Side-chain swaps in a minibinder against a DUF3347 protein

The starting design was an 82-residue helical minibinder, modelled across two patches of a DUF3347 domain-containing protein from Flavobacteriia.

Target: MTLMKYFALFATALLVACSQPEAPEEAPVEVVHKNYVKPEYGETVLQQYLHMKDALVSSNVQEARDAGKLMYIHLDIQKHEAIVKPLTEIIESQDLALQRERFYALSQALQVALEANIDVVINAGREPLFIQYCPMAFGNQGGTWLSAEPNVMNPFYGDEMLSCGVVRDTL

Starting binder: SREEEMEEFVEVLVEVFAIKVGGKYSKEEVRKALRKFVRVNPYFFKILFEEVLAGEDLDLLSELFLGFAKGFLEFLEEEMNK

The two are predicted to dock like this:
């Protein structure tokens, strides 16, 4: 009961703040933290994908889940079933190995969507991307992922084989 | 129960969105649209509801709620213009 009342006040304040013109920030605003301070990686589907990649490089299960939730809320889920399926599996998992397997599927689906260049939401704020490849991933079947940097930081192995991979192409 | 909490949460969202639309639509119109939106987008609702119950990460909760609100308000306009 009490929790729902606090949420109602919180949610109402958020909606009011978002619909008003921004008041000028008073010069010595010592206190106010904007409720919609962007995550470190930004608000786009692609930026949250890169957040997830870095979480998997760091072997951080919960951070990968959080990035997935933020990716999901910005995605047009009706257009992108191939992305949504592995994405929801990552969000729901506490198993790093499963997350990494699904991240490969997610990366392939995202690459296809980016190459199609048909969805403004996927391409919003798009930066040049590198397609990176590790031939040893998944029992030497190989795996690809996308990165905003040419320097290889392997999300399938993390610290075990951090630099396993090469840049294969660009998008 | 979790079902009672979920129904309470739906009613909280109705109240919040009724305030947001400022009388452009009745509360009952908002409720009908919201229940349909949740039925069509059950996973989005689940993510938001679980984060509300956890109450641990206000930045994540704000982003999830604002995303949900944007999606719902667009859906509401579409429903009312059919």
């Amino acid at each position: 009961m009490t929790l729902m009342k606090y949420f109602a006040l919180f949610a109402t304040a958020l909606l009011v703040a978002c619909s008003q013109p921004e008041a000028p920030e008073e010069a010595p605003v010592e206190v106010v933290h904007k409720n919609y301070v962007k995550p470190e990686y930004g608000e786009t589907v692609l930026q949250q994908y890169l957040h997830m990649k870095d979480a998997l490089v760091s072997s951080n299960v919960q951070e990968a889940r959080d990035a997935g939730k933020l990716m999901y809320i910005h995605l047009d889920i009706q257009k992108h079933e191939a992305i949504v399926k592995p994405l929801t599996e990552i969000i729901e998992s506490q198993d790093l190995a499963l997350q990494r397997e699904r991240f490969y599927a997610l990366s392939q689906a995202l690459q296809v969507a980016l190459e199609a260049n048909i969805d403004v939401v996927i391409n919003a704020g798009r930066e040049p991307l590198f397609i990176q490849y590790c031939p040893m991933a998944f029992g030497n079947q190989g795996g690809t992922w996308l990165s905003a940097e040419p320097n290889v930081m392997n999300p399938f192995y993390g610290d075990e084989m951090l630099s396993c991979g090469v840049v294969r192409d660009t998008l | 129960s979790r079902e009672e909490e979920m129904e309470e949460f739906v009613e909280v969202l109705v109240e919040v969105f009724a305030i947001k639309v400022g009388g452009k639509y009745s509360k009952e119109e908002v409720r009908k649209a919201l229940r349909k939106f949740v039925r069509v987008n059950p996973y989005f609702f689940k993510i938001l509801f679980e984060e509300v119950l956890a109450g641990e990460d206000l930045d994540l909760l704000s982003e999830l709620f604002l995303g949900f609100a944007k999606g719902f308000l667009e859906f509401l306009e579409e429903e009312m213009n059919k």

Binder helices 1 and 4 covered the target's greasy N-terminal helix, around M4, F7 and L15. Helices 3 and 4 met a second patch, where target L70, Y72 and I73 lay among charged D66, K69 and E92. All structures and binding effects here were computed by a model, not measured. Each variant was made from the baseline, meaning the best design up to that point.

Swapping V to K at position 16 and L to I at position 60 ranked worse. Binder V16 had rested against target A8, A11 and L15, and binder L60 against target D66 and L70. The variant could not be placed reliably, though lysine seemed a poor match for the nonpolar pocket.

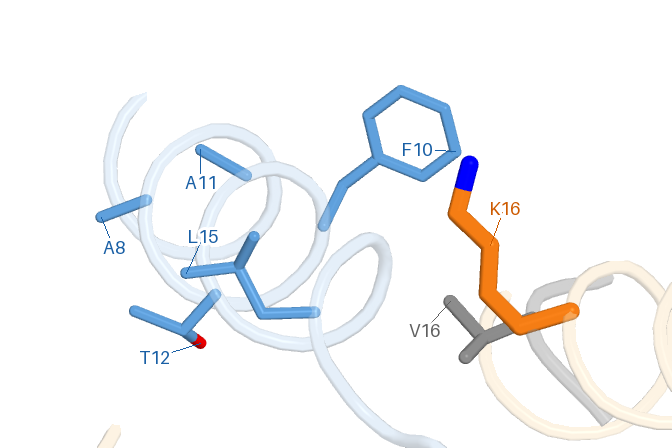
V to K at position 16 near target A8, A11 and L15, with the old side chain gray, the new one orange and target residues blue. Throughout, dashed lines are the polar contacts of just the one model drawn; the description keeps to bonds found in a majority of the models.

Y to H at position 43 with L to R at position 64 was far less likely to bind, by the model. Binder Y43 had touched target Y72, T88 and I91 and hydrogen-bonded to E92, while binder L64 met target K69 and I73. No dependable pose emerged; lost packing and arginine beside a lysine were both plausible causes.

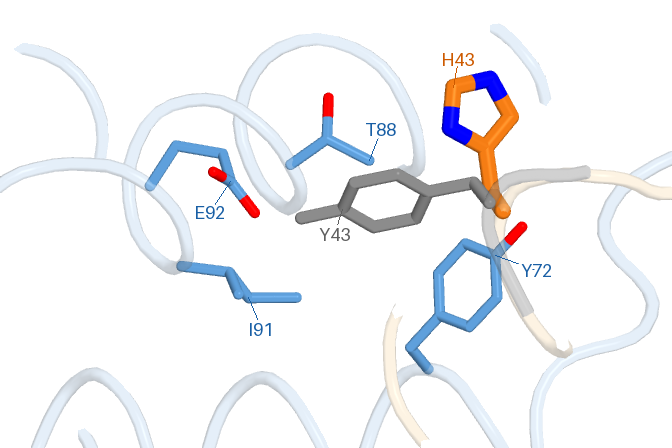
Y to H at position 43, overlaid on the earlier pose, with target Y72, T88, I91 and E92.

V to L at position 52 plus L to W at position 58 was expected to enhance affinity. Leucine reached target L3 and M4 as well as F7. Tryptophan lay against target L3, Y6, F7 and F10, where its predecessor had only grazed F10. Broader hydrophobic coverage probably helped, and both swaps entered the baseline.

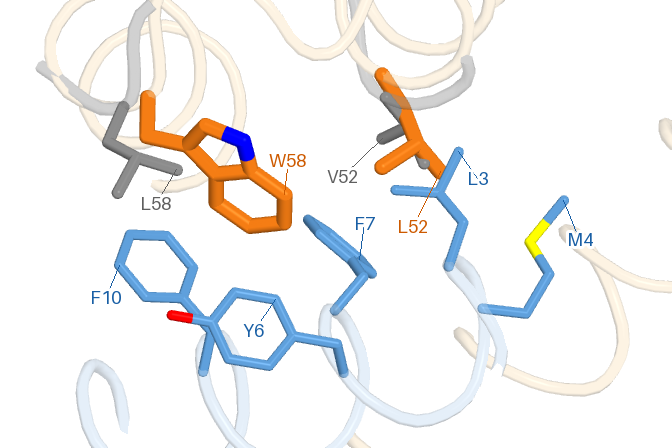
V to L at position 52 and L to W at position 58, with target L3, M4, Y6, F7 and F10.

D to N at position 57 and W to L at position 58 ranked about level, leaving the baseline unchanged. Asparagine gave up both a salt bridge to target K38 and a repulsion from D66, and leucine kept only target F10. Either tryptophan was dispensable or the swaps offset each other.

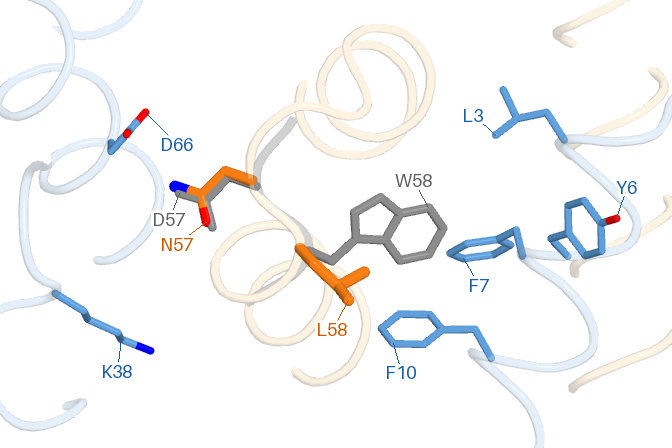
D to N at position 57 and W to L at position 58, with target F7, F10, K38 and D66.

L to D at position 13 with L to A at position 66 was predicted to destabilize the complex greatly. The leucines had brushed target F7 and contacted L14, respectively. The binder took a different pose, with both replacements just reaching target L15, perhaps because aspartate was poorly tolerated on a hydrophobic face.

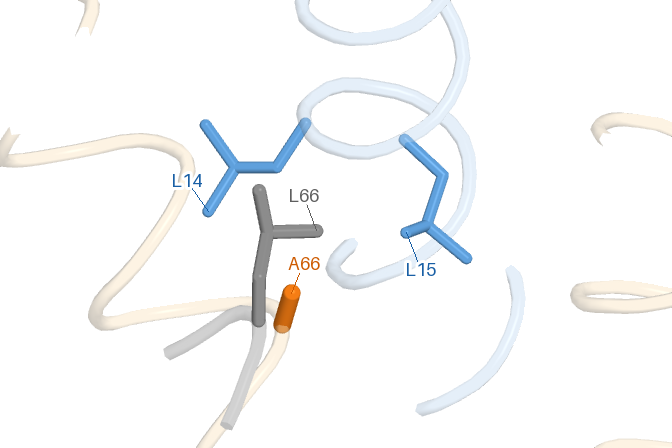
L to A at position 66, with target L14 and L15.

A variant with L to I at position 13 and Y to I at position 43 ranked worse. Binder I13 had no steady partner. Binder I43 kept target Y72 and T88 but lost I91 and the hydrogen bond to E92, suggesting that tyrosine's reach and hydroxyl mattered.

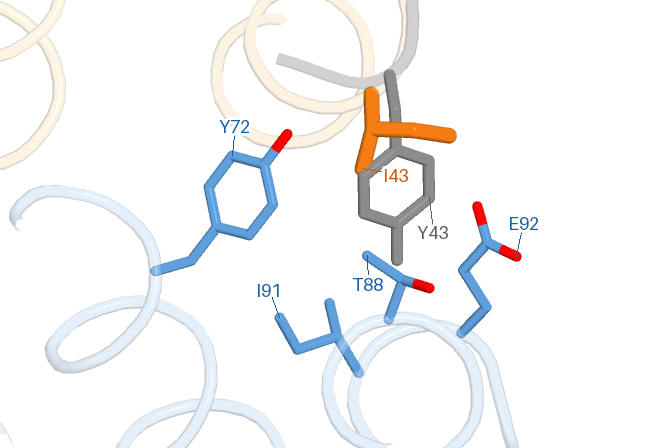
Y to I at position 43, with target Y72, T88, I91 and E92.

F to L at position 9 and L to E at position 52 were expected to reduce affinity sharply. Position 9 lost target F7, position 52 left target L3, M4 and F7, and the pose shifted. Burying a carboxylate against that oily helix would probably have been costly.

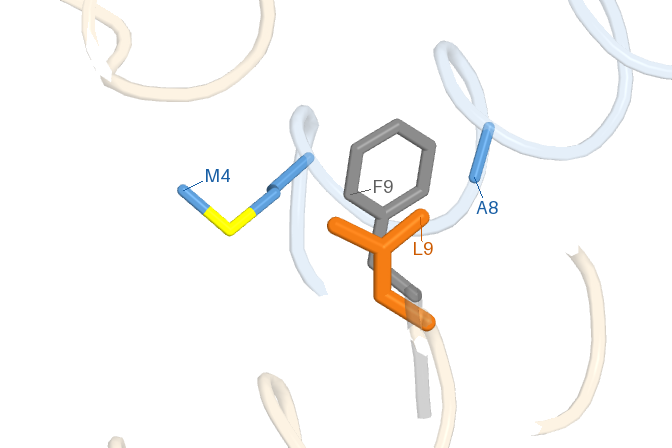
F to L at position 9, with the old binder overlaid on the new pose, near target M4 and A8.

K to R at position 20 with S to D at position 62 made binding less likely, by the model. Arginine lay along target L14 and C18 without lysine's hydrogen bond to the L15 backbone. Serine's contact with target F10 gave way to a glancing one between aspartate and target A13. Either loss could have contributed.

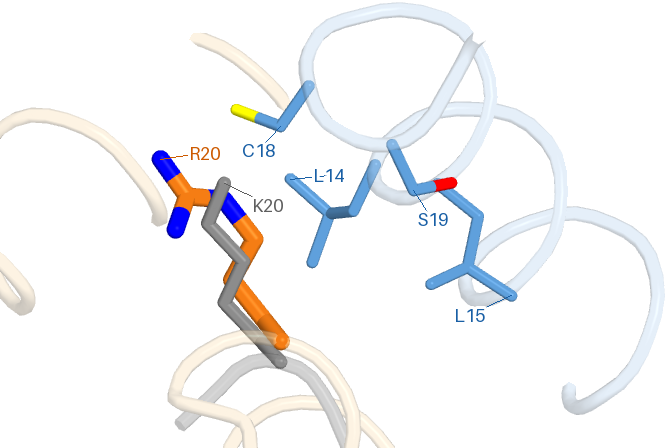
K to R at position 20, with target L14, L15, C18 and S19.

I to L at position 19 plus L to S at position 60 ranked far worse. The old residues had met target T12 and the D66/L70 pair, respectively, and the new pose was uncertain. Small, polar serine may have left target L70 uncovered.

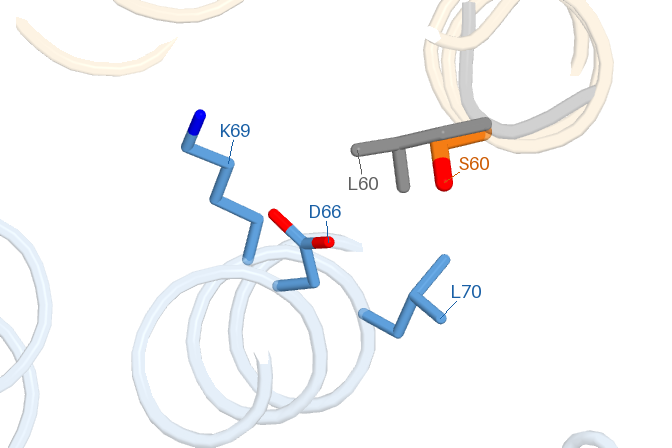
L to S at position 60, overlaid on the earlier pose, with target D66, K69 and L70.

W to E at position 58 and A to F at position 69 were predicted to destabilize the complex. In a shifted pose, phenylalanine reached target C18, but glutamate held none of tryptophan's contacts. An acid presumably suited that aromatic stretch less than either hydrophobic residue tried there.

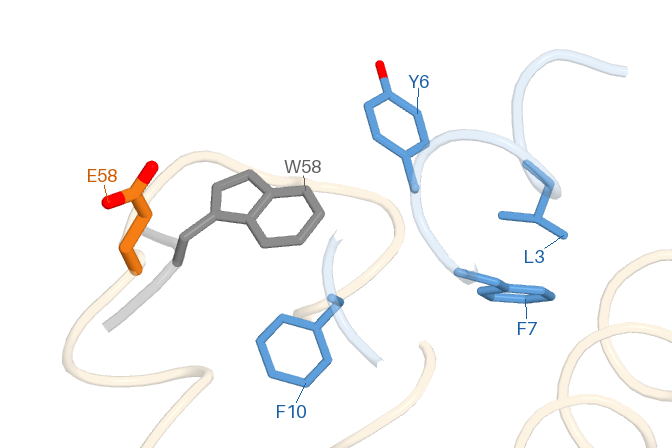
W to E at position 58, with target L3, Y6, F7 and F10.

With Y to R at position 43 and K to G at position 46, the model judged binding far less likely. Both old residues had engaged target E92, by hydrogen bond and salt bridge respectively. No trustworthy pose remained, and glycine may also have loosened binder helix 3.

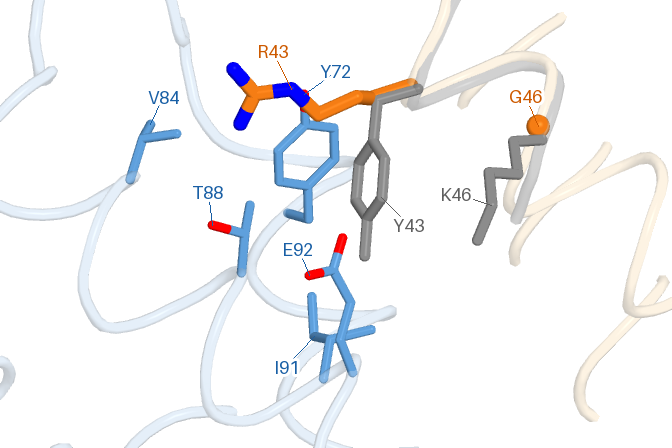
Y to R at position 43 and K to G at position 46, with target Y72, T88 and E92.

V to E at position 40 and D to E at position 59 ranked better, and both joined the baseline. Neither position touched the target steadily before or after, so the contacts did not explain the gain.

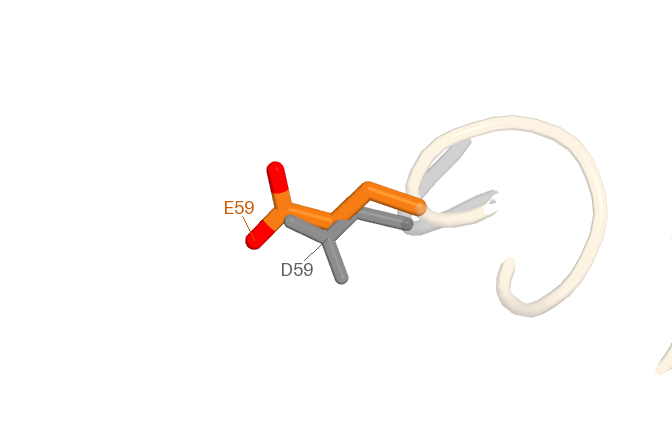
D to E at position 59, with no target residue near enough to draw.

E to I at position 8 with I to H at position 19 was expected to reduce affinity. Isoleucine added target F7, and position 19 moved from target T12 to L15. The pose shifted, and other helix 1 residues lost contacts with target M4, A8 and A11, which may have outweighed the additions.

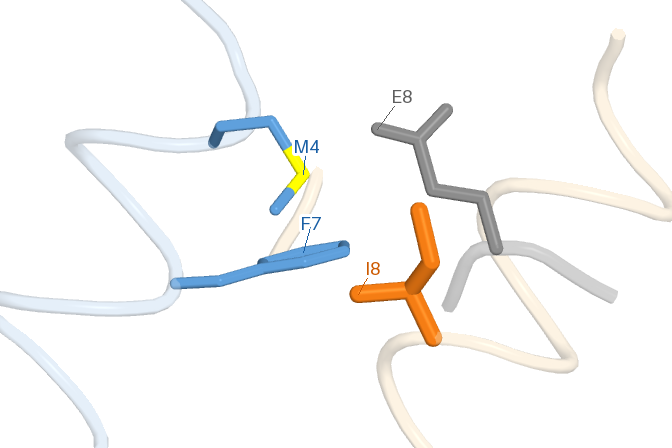
E to I at position 8, with target M4 and F7.

F to K at position 44 and D to N at position 57 were predicted to stabilize the complex greatly, and both were carried forward. Lysine kept the ring's contacts with target Y72 and I73 and added hydrogen bonds to the backbone of I73 and L75. Its amine plausibly suited carbonyls exposed at that helix's end. Asparagine removed a negative charge near target D66.

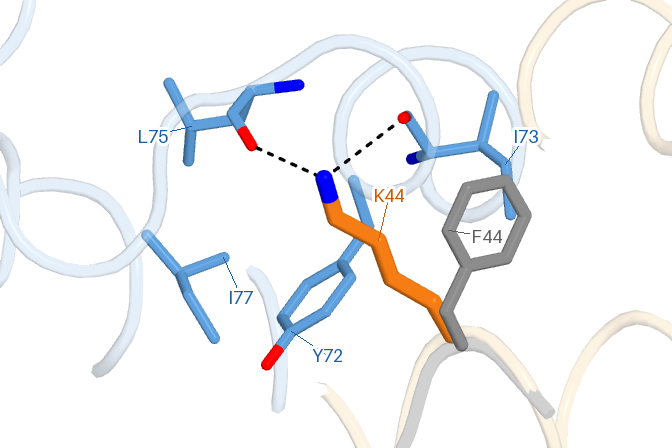
F to K at position 44, with target Y72, I73, L75 and I77.

E to A at position 56 plus F to W at position 68 left predicted affinity about the same, and neither was kept. Position 56 had no steady target contact, and either ring at 68 met target I73, so the extra bulk found no new partner.

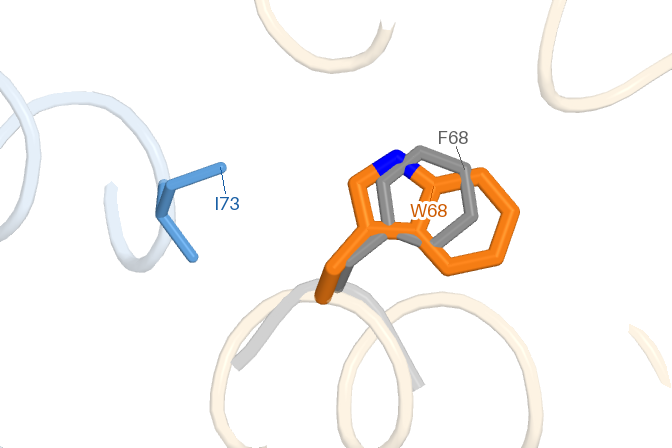
F to W at position 68, with target I73.

S to D at position 1 and N to D at position 57 ranked on a par with the baseline, which stood. Position 1 stayed out of the interface, while aspartate at 57 again sat near target D66. That repulsion apparently cost little, pointing to binder K44 as the main source of the earlier gain.

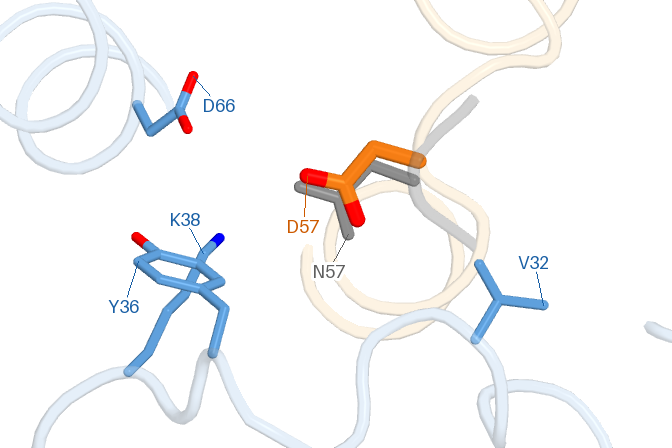
N to D at position 57, with target Y36, K38 and D66.

S to L at position 62 with L to F at position 64 ranked worse. Position 62 traded target F10 for F7 and L14, and phenylalanine added target I73. However, binder E51 lost its salt bridge to target K69, and binder L60 and E63 lost target L70, as though the larger side chains had displaced their neighbours.

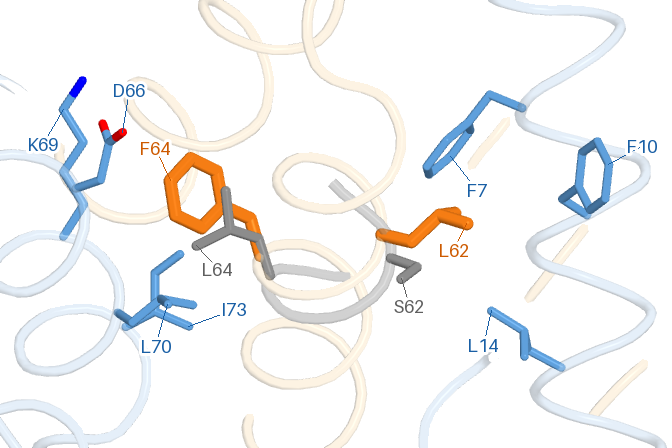
S to L at position 62 and L to F at position 64, with target F7, L14, K69, L70 and I73.

K to F at position 44 and N to L at position 57 were expected to reduce affinity steeply. Phenylalanine still met target Y72 and I73 but could not make the backbone hydrogen bonds, and leucine reached target Y36. Binder E50 and E51 also approached target acids. This fitted an important role for lysine, though the paired swap prevented a clean test.

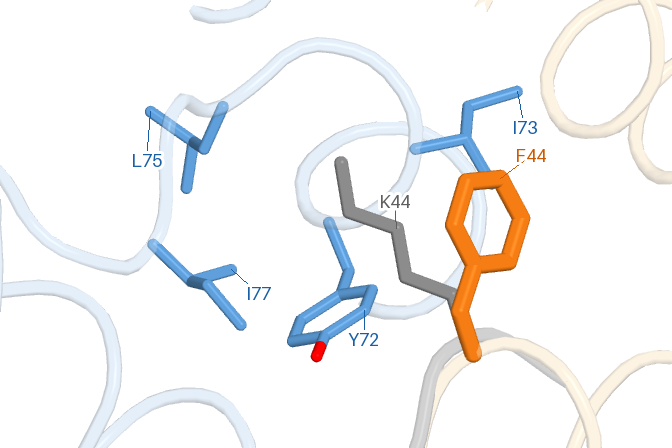
K to F at position 44, with target Y72, I73, L75 and I77.

The best design overall carried E40, K44, L52, N57, W58 and E59. It ranked far better than the start, and its interface was predicted with confidence.

Final binder: SREEEMEEFVEVLVEVFAIKVGGKYSKEEVRKALRKFVRENPYKFKILFEELLAGENWELLSELFLGFAKGFLEFLEEEMNK

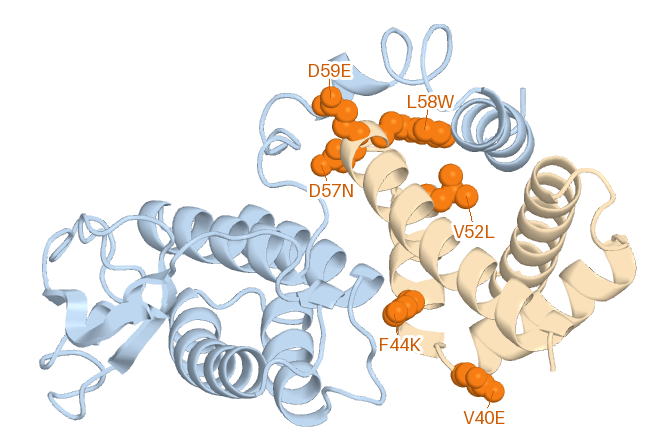
The final complex, with the target pale blue, the binder pale orange and side chains differing from the start as orange spheres.

Against the target's N-terminal helix, the predictions favored a hydrophobic binder face of F9, V12, V16, L52, F65 and a nonpolar residue at 58, edged by K20 bonding to the target backbone. At the second patch they favored tyrosine at 43 reaching target E92, lysine at 44 reaching the backbone of target I73 and L75, and leucines at 60 and 64, with binder E51 paired to target K69. Position 57 accepted either N or D.

The predictions disfavored variants that put charge at binder positions 13, 16, 52, 58 or 64, replaced Y43 or L60, or enlarged 62 and 64 together. Because swaps came in pairs, these single-position preferences remained inferences.